Substitutions in a minibinder against a DjlA domain protein

The target is the co-chaperone DjlA N-terminal domain-containing protein from a Pseudomonadota bacterium.

Target sequence: MTTFKKTLSTEEKEIYLKALIYILSKEERKCADNDEYLRQQAEQAGFDPAAVKKIKPAKKADDLIKELKQVSSMRLKRYIIREMIMLAMANHELSDEEMAAIYTIGMNIGIKEDKINDFFLWAAEGLEWQLAGVKLVEEDL

Starting binder sequence: MRRRERRRIWREFRREARAAHRDQRAALAAAGGDPELEDRVRERKYRAFRRLFRELIRRIERLD

Structure prediction before any mutation:
Amino acid sequence: MTTFKKTLSTEEKEIYLKALIYILSKEERKCADNDEYLRQQAEQAGFDPAAVKKIKPAKKADDLIKELKQVSSMRLKRYIIREMIMLAMANHELSDEEMAAIYTIGMNIGIKEDKINDFFLWAAEGLEWQLAGVKLVEEDL
Amino acid sequence: MRRRERRRIWREFRREARAAHRDQRAALAAAGGDPELEDRVRERKYRAFRRLFRELIRRIERLD
């Protein structure tokens, strides 16, 4: 089955990666694996992984909002916000800046606040499931 | 036993998170379109959700 990310135009792939880079810049605690994660996401999307470092980071939420408003696909807008949420919550921390940025960006590009709420609940459920899996592996060692 | 406790912890988190969403909607309606009040209401909900999320993780990690 074709990965949704591979169906994107080069411009859409770059905007997707720029959004991930933006939310990573808002982490309170930097993760050593961020560069590798971004390379893997680029590769999955068919974007040159070596070119990821050349993507100009958005400095403000407004800059990213302007670029995302040019995206016509609500499916892509929702996908990007969902992925930003997963990334923000992956280290089991969630900064004030990350939450504010996600809601501001998502709502300004036309995503309903309740849809963003649903993505946060979905991401929390997924992390609970992952923690349960870790405990199954590690118990009784 | 641990599965039941884990599922109970999750259900409590979801209930409280949804209650925070409802409380925010009511407070936004009461703000009457004042942008500064709306920002404070949303920021309060963000802090509430973050506290609930950190507590969820803490409770799951402490299960025996």

All structures and outcomes here are computed predictions, and none has been confirmed by experiment.

Q: Binder Arg14 has no steady target contact, while Glu61 makes a backbone hydrogen bond to target Lys135. What's the binding verdict on Arg14Lys/Glu61Leu?

A: Unfavorable: much weaker predicted binding. The binder adopts a different pose, with Lys14 against target Tyr103 and salt-bridged to Glu113, and Leu61 grazing target Glu125. Neither substitution can be blamed alone, and the starting design is kept.

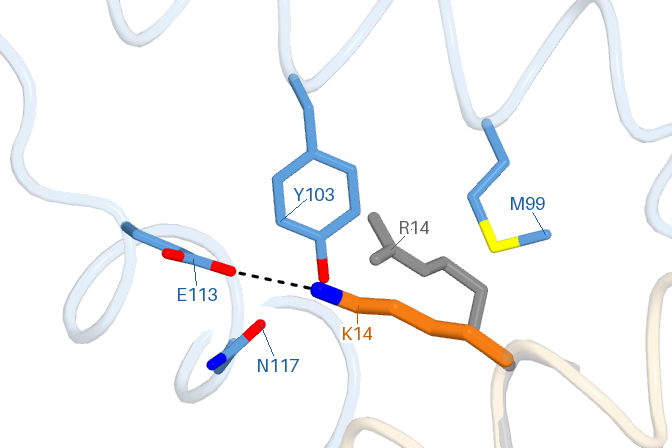
Arg14Lys near target Tyr103 and Glu113, with the earlier binder laid onto the mutant's pose (old side chain gray, new orange, target residues blue). In every panel, a dashed line is a polar contact in that particular model; the discussion ignores those that don't recur across predictions.

Q: Binder Arg7 has no steady partner, and Ile60 rests on target Glu128 and Leu131. With Arg7Gln/Ile60Leu, would the binder hold on more firmly?

A: No, less firmly, according to the prediction. Leu60 keeps the same partners and Gln7 gains none. Binder Arg2 loses its salt bridge to target Glu139, but contacts at the substituted positions do not explain the decline.

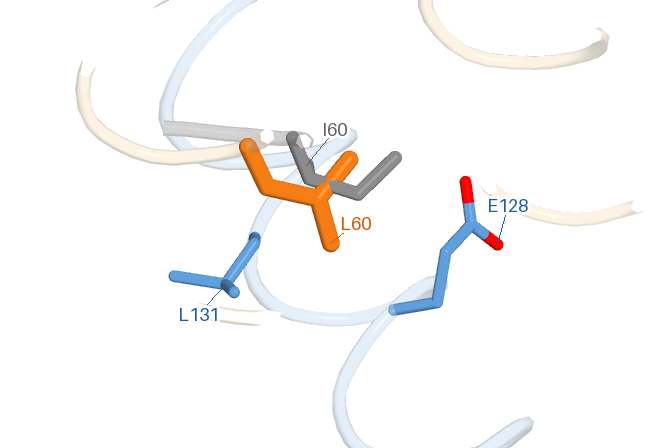
Ile60Leu beside target Glu128 and Leu131.

Q: On the binder's second helix, Tyr46 lies against target Met99, Ala100 and Tyr103, and Phe53 against target Met89, His92, Leu94 and Leu127. Does Tyr46Glu/Phe53Leu disrupt association?

A: Yes, predicted association is severely disrupted, and the mutant cannot be placed reliably. Trading two aromatic rings for a charge and a smaller side chain probably suits this largely nonpolar surface poorly.

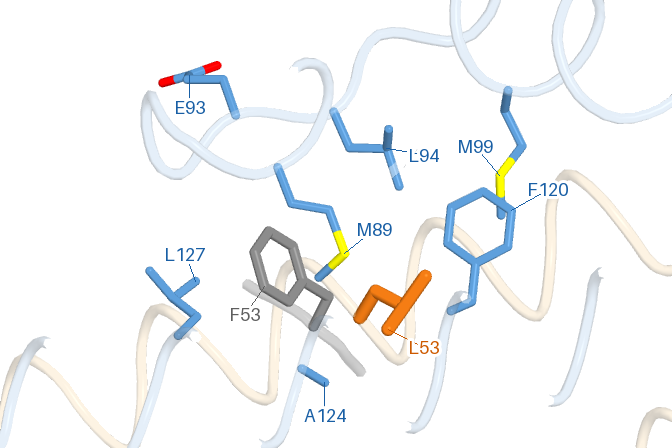
Phe53Leu among target Met89, Leu94 and Leu127.

Q: Binder Arg42 forms a salt bridge with target Glu113, and binder Glu61 has its backbone hydrogen bond to target Lys135. Would Arg42Glu/Glu61Tyr be a step backward?

A: Yes, predicted binding worsens greatly, with no dependable pose. Glu42 may repel target Glu113, though the change at binder position 61 could matter as much.

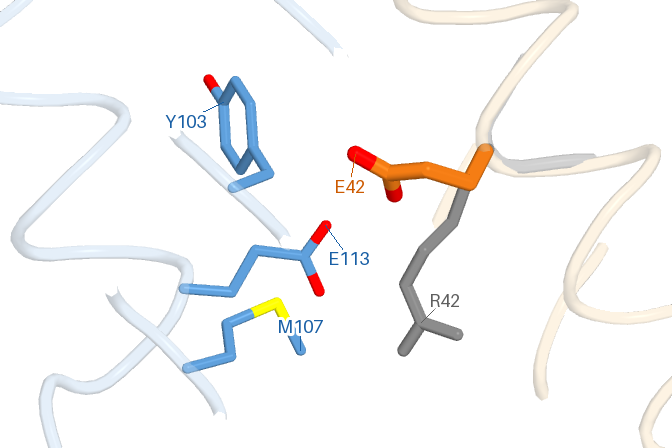
Arg42Glu laid onto the earlier design's pose, near target Tyr103, Met107 and Glu113.

Q: Binder Arg6 pairs with target Glu128 and touches Ala132. Binder Arg50 pairs with target Asp96 and lies along Leu94, Ser95 and Met99. Does binding get worse or better with Arg6Ala/Arg50Trp?

A: Much worse, the prediction says, and no trustworthy arrangement emerges. Removing two positive charges that face acidic target residues is a plausible cause, as is the bulk of tryptophan.

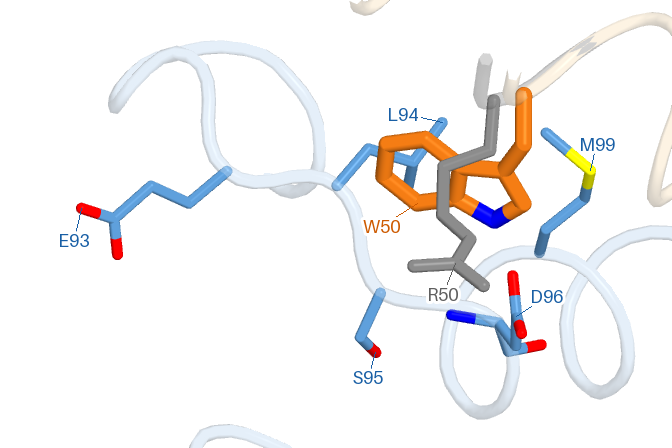
Arg50Trp beside target Leu94, Ser95, Asp96 and Met99.

Q: Trp10, on the binder's first helix, covers target Ala124 and Glu125, while binder Phe53 sits among target Met89, His92, Leu94 and Leu127. What's the verdict on Trp10Arg/Phe53Gln?

A: Unfavorable: far weaker predicted binding and an uncertain pose. Polar glutamine is probably a poor match for the nonpolar patch around Phe53, although its effect is not separated from that of Arg10.

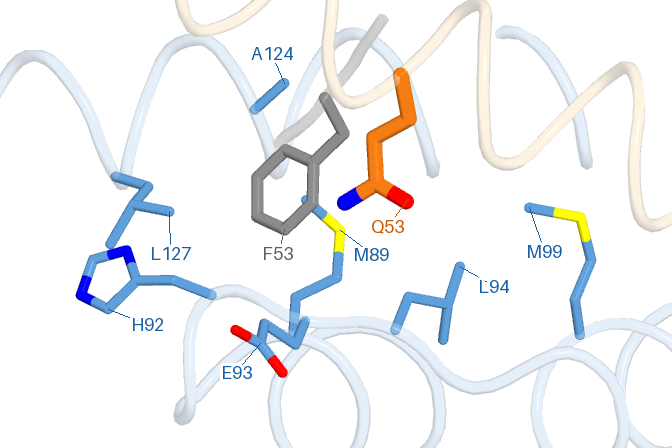
Phe53Gln among target Met89, His92, Leu94 and Leu127.

Q: Binder Gln24 hydrogen-bonds to target Glu113, and Leu63, in the binder's tail, makes a backbone hydrogen bond to target Lys135. Would Gln24Glu/Leu63Gly give a firmer hold?

A: No, the computed hold is far less firm, and the binder finds no convincing placement. Glu24 would replace a hydrogen bond donor with a like charge beside target Glu113, and glycine may loosen the tail.

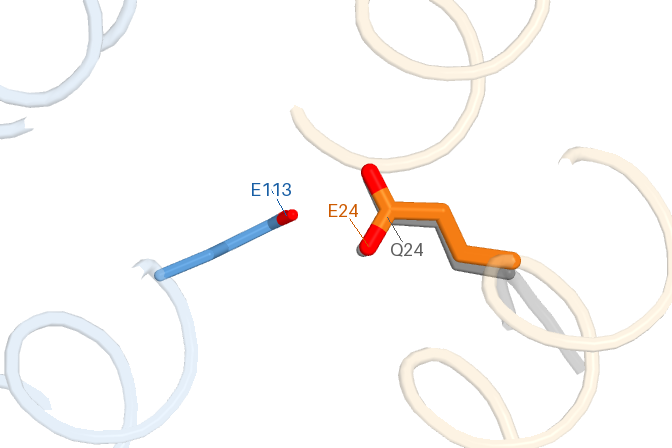
Gln24Glu beside target Glu113.

Q: Binder Trp10 contacts target Ala124 and Glu125, and binder Glu61 bonds to target Lys135. Does Trp10Leu/Glu61Leu disrupt association?

A: Yes, modelled association is badly disrupted, leaving no reliable contacts to read. Every mutant so far that replaces Glu61 fares badly, which casts suspicion on that change without isolating it.

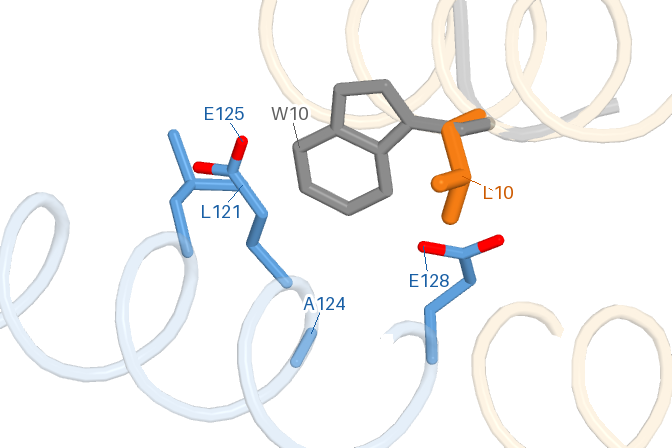
Trp10Leu laid onto the earlier design's pose, near target Ala124 and Glu125.

Q: On the binder's second helix, Glu43 has no steady contact and Leu56 only brushes target Ala124. Would Glu43Gln/Leu56Phe be a step backward?

A: No, a large step forward in predicted binding, and this mutant becomes the best design so far. Phe56 presses against target Ala124 and Glu128, Gln43 grazes target Ala100, and binder His21 gains target Leu121. Binder Arg2 and Arg54 lose their salt bridges, and Ile60 leaves target Glu128. The ring may fill space that leucine leaves open, while Gln43 removes a negative charge near an acidic target. Either could contribute.

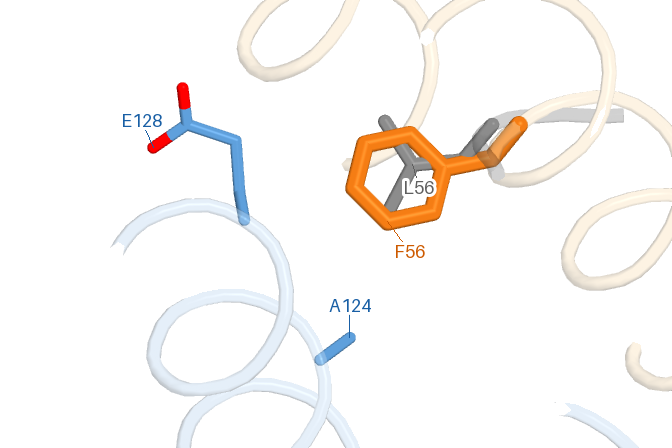
Leu56Phe beside target Ala124 and Glu128.

Q: In this new background, binder Phe13 touches target Ala124, and binder Tyr46 touches target Met99, Ala100 and Tyr103. Is binding worse or better with Phe13Leu/Tyr46Leu?

A: Much worse, as modelled. Leu13 shifts to target Leu121, Leu46 keeps only target Tyr103, and binder His21 and Phe49 lose some earlier partners. The leucines probably cannot span the surface that the rings cover.

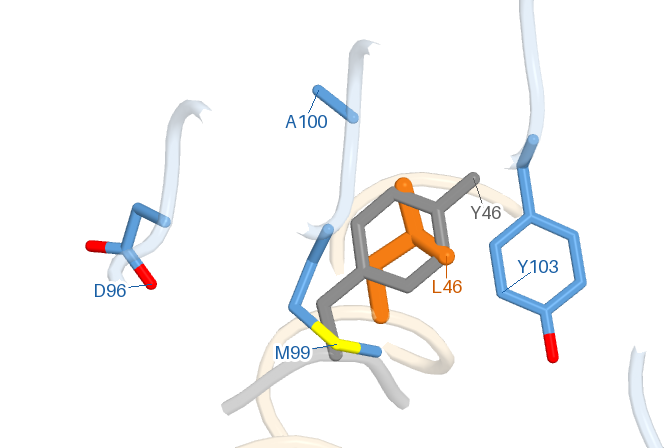
Tyr46Leu near target Met99, Ala100 and Tyr103.

Q: Near the binder's N terminus, Arg3 has no steady partner and Arg6 touches target Ala132. What's the verdict on Arg3Met/Arg6Met?

A: Indifferent: no real change in predicted binding, so neither is kept. Met3 reaches target Ala132 and Leu136, and Met6 lies against target Glu128, Leu131, Ala132 and Lys135. Extra contact at this end seems to add little.

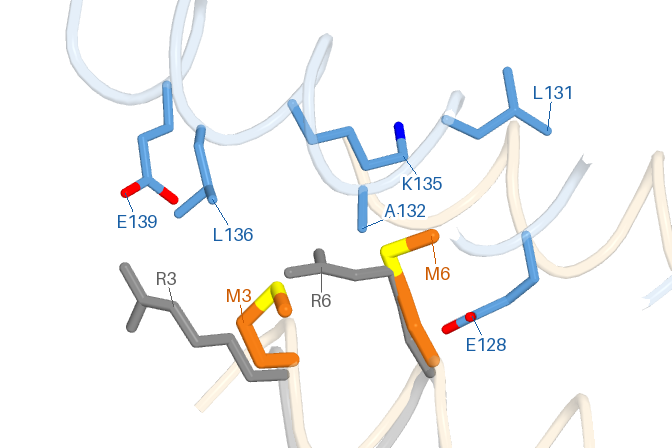
Arg3Met/Arg6Met near target Glu128, Leu131, Ala132, Lys135 and Leu136.

Q: Binder Tyr46 rests on target Met99, Ala100 and Tyr103, and binder Phe56 on target Ala124 and Glu128. With Tyr46Phe/Phe56Ala, would the binder hold on more firmly?

A: No, it is expected to hold less firmly. Phe46 keeps the same partners without the hydroxyl, whereas Ala56 loses steady contact. The missing ring at position 56 is therefore the likelier cause.

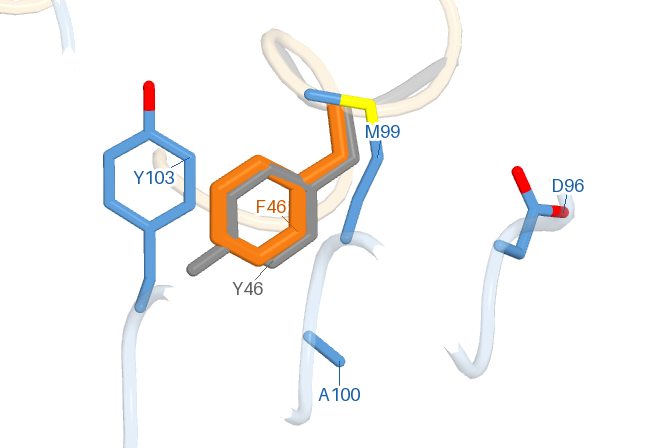
Tyr46Phe near target Met99, Ala100 and Tyr103.

Q: Binder Arg25 forms a salt bridge with target Asp114, and binder Phe49 nestles against target Leu94, Met99 and Phe120. Does Arg25Gly/Phe49Tyr disrupt association?

A: No, predicted association is essentially unaffected, and the best design so far stands. Gly25 gives up the salt bridge, suggesting that it is dispensable. Tyr49 loses target Leu94 but keeps Met99 and Phe120, probably because the ring is preserved.

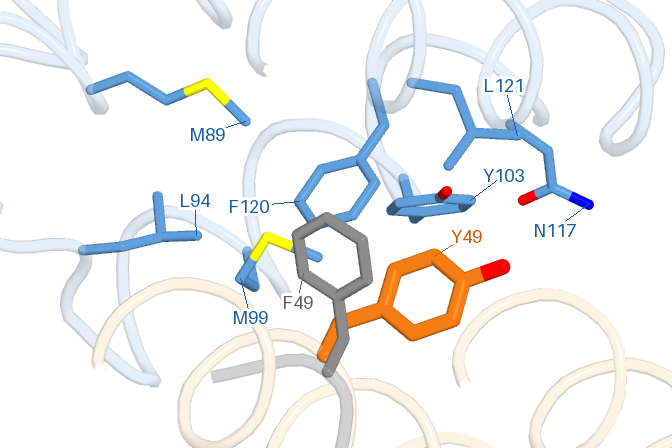
Phe49Tyr among target Leu94, Met99 and Phe120.

Q: His21, on the binder's first helix, touches target Asn117 and Leu121, and Ile60, on its second, touches target Leu131. Would His21Phe/Ile60Leu be a step backward?

A: No, a step forward in predicted binding, and both substitutions join the best design so far. Phe21 keeps histidine's partners, Leu60 adds target Glu128, and binder Lys45 gains a salt bridge to target Glu113. A less polar ring may suit target Leu121 better. Ile60Leu also appears in an earlier mutant that fares worse, so its own contribution is unclear.

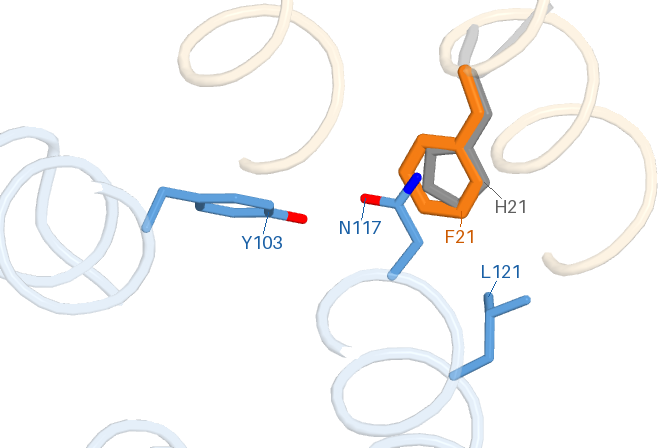
His21Phe near target Tyr103, Asn117 and Leu121.

Q: Binder Trp10 now covers target Leu121, Ala124 and Glu125, while binder Arg14 just grazes target Leu121. Does binding get worse or better with Trp10Leu/Arg14Lys?

A: Most likely neither, by the prediction, and the mutant is set aside. Leu10 retains only target Glu125, with which Lys14 forms a salt bridge, and binder Arg18 reaches target Leu121. These contacts may offset the lost ring.

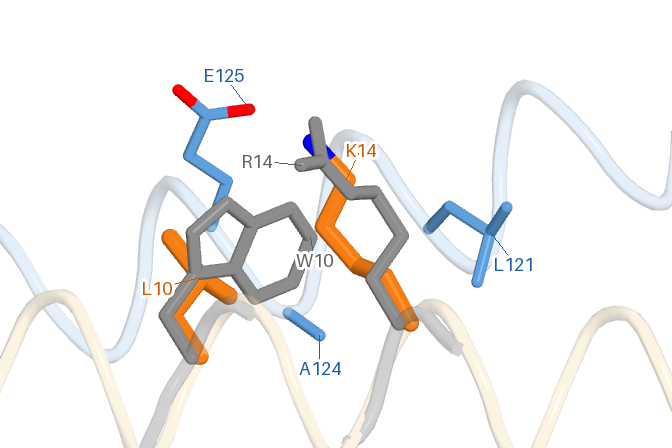
Trp10Leu/Arg14Lys beside target Leu121, Ala124 and Glu125.

Q: Binder Ile57 touches target His92, and binder Trp10 still spans target Leu121, Ala124 and Glu125. What's the verdict on Trp10Leu/Ile57Met?

A: Indifferent: computed binding is about the same, and neither is carried forward. Met57 keeps target His92 and extends to Leu127 and Leu131. Leu10 again holds only target Glu125, and binder Arg14 and Arg18 may compensate by engaging target Glu125 and Leu121.

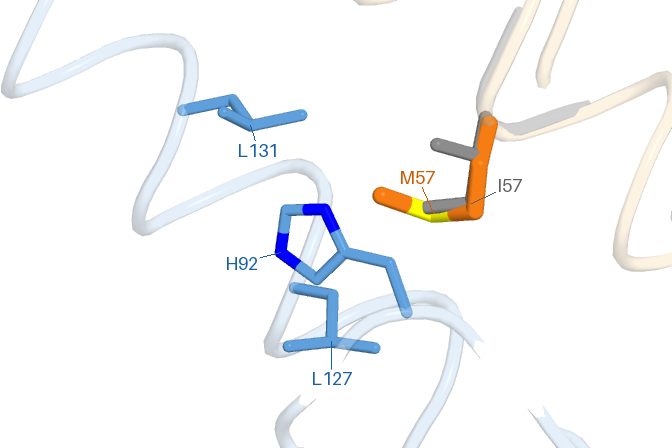
Ile57Met among target His92, Leu127 and Leu131.

Q: Binder Arg42 lies on target Met107 and pairs with Glu113, while binder Arg62 has no steady partner. Would Arg42Thr/Arg62Thr make the binder hold on more firmly?

A: No, about as firmly as before in the prediction, so the arginines stay. Neither threonine engages the target steadily. The Arg42 salt bridge seems optional here, hinting that Arg42Glu/Glu61Tyr suffers from more than its loss.

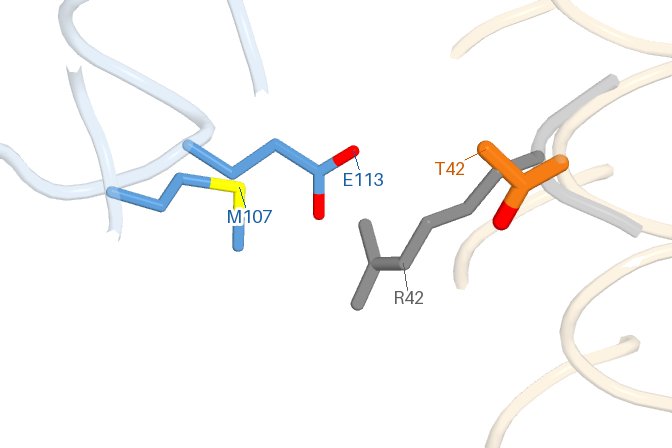
Arg42Thr near target Met107 and Glu113.

Q: Binder Leu63 makes a backbone hydrogen bond to target Lys135, and binder Trp10 sits on target Leu121, Ala124 and Glu125. Does Trp10Leu/Leu63Val disrupt association?

A: No, modelled association is about unchanged, and the mutant is not kept. Val63 preserves the bond, which presumably needs no particular side chain. Leu10 keeps target Glu125, binder Arg14 and Arg18 again gain contacts, and binder Glu61 loses a hydrogen bond to target His92.

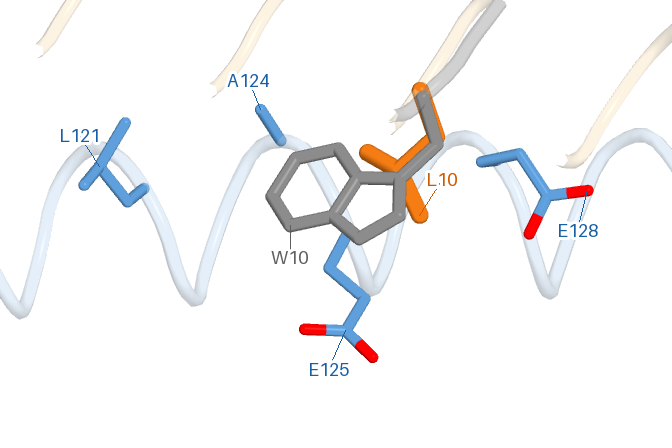
Trp10Leu near target Leu121, Ala124, Glu125 and Glu128.

Q: Binder Arg2 now has no steady contact, and Arg42 meets target Met107 and Glu113. Would Arg2Ala/Arg42Lys be a step backward?

A: No, predicted binding more or less stands still, and neither substitution is adopted. Ala2 and Lys42 both lack steady target contacts, again suggesting that the Arg42 contacts are expendable.

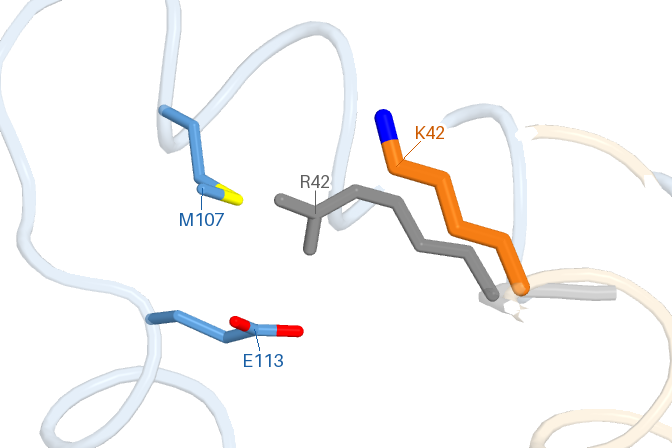
Arg42Lys near target Met107 and Glu113.

The best design overall carries His21Phe/Glu43Gln/Leu56Phe/Ile60Leu. Its interface is confidently modelled, and it is predicted to bind far better than the starting design.

Final sequence: MRRRERRRIWREFRREARAAFRDQRAALAAAGGDPELEDRVRQRKYRAFRRLFREFIRRLERLD

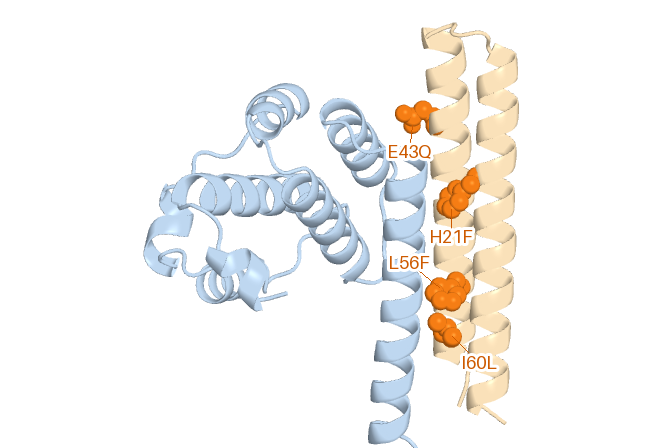
The final complex, with the target pale blue, the binder pale orange and the side chains that differ from the start as orange spheres.

The predictions favor a binder whose second helix presents aromatic rings to the target: position 46 against target Met99, Ala100 and Tyr103, 49 against Met99 and Phe120, 53 against Met89, Leu94 and Leu127, and 56 against Ala124. Phenylalanine and tyrosine keep similar contacts at 46 and 49. On the first helix, they favor phenylalanine at 13 and 21. Because the substitutions come in pairs, each of these preferences is an inference.

Around that core, the favored design meets target acids with positive or neutral polar groups: binder Arg50 at target Asp96 and Glu28, and binder Lys45 and Gln24 at target Glu113. In the improved designs, binder positions 2, 3, 6, 10, 25, 42, 57, 62 and 63 accept the replacements tried with little predicted effect. The predictions argue against shrinking the core rings or swapping them for polar, nonaromatic side chains, against placing glutamate opposite target Glu113, and, less clearly, against replacing binder Arg50 or Glu61.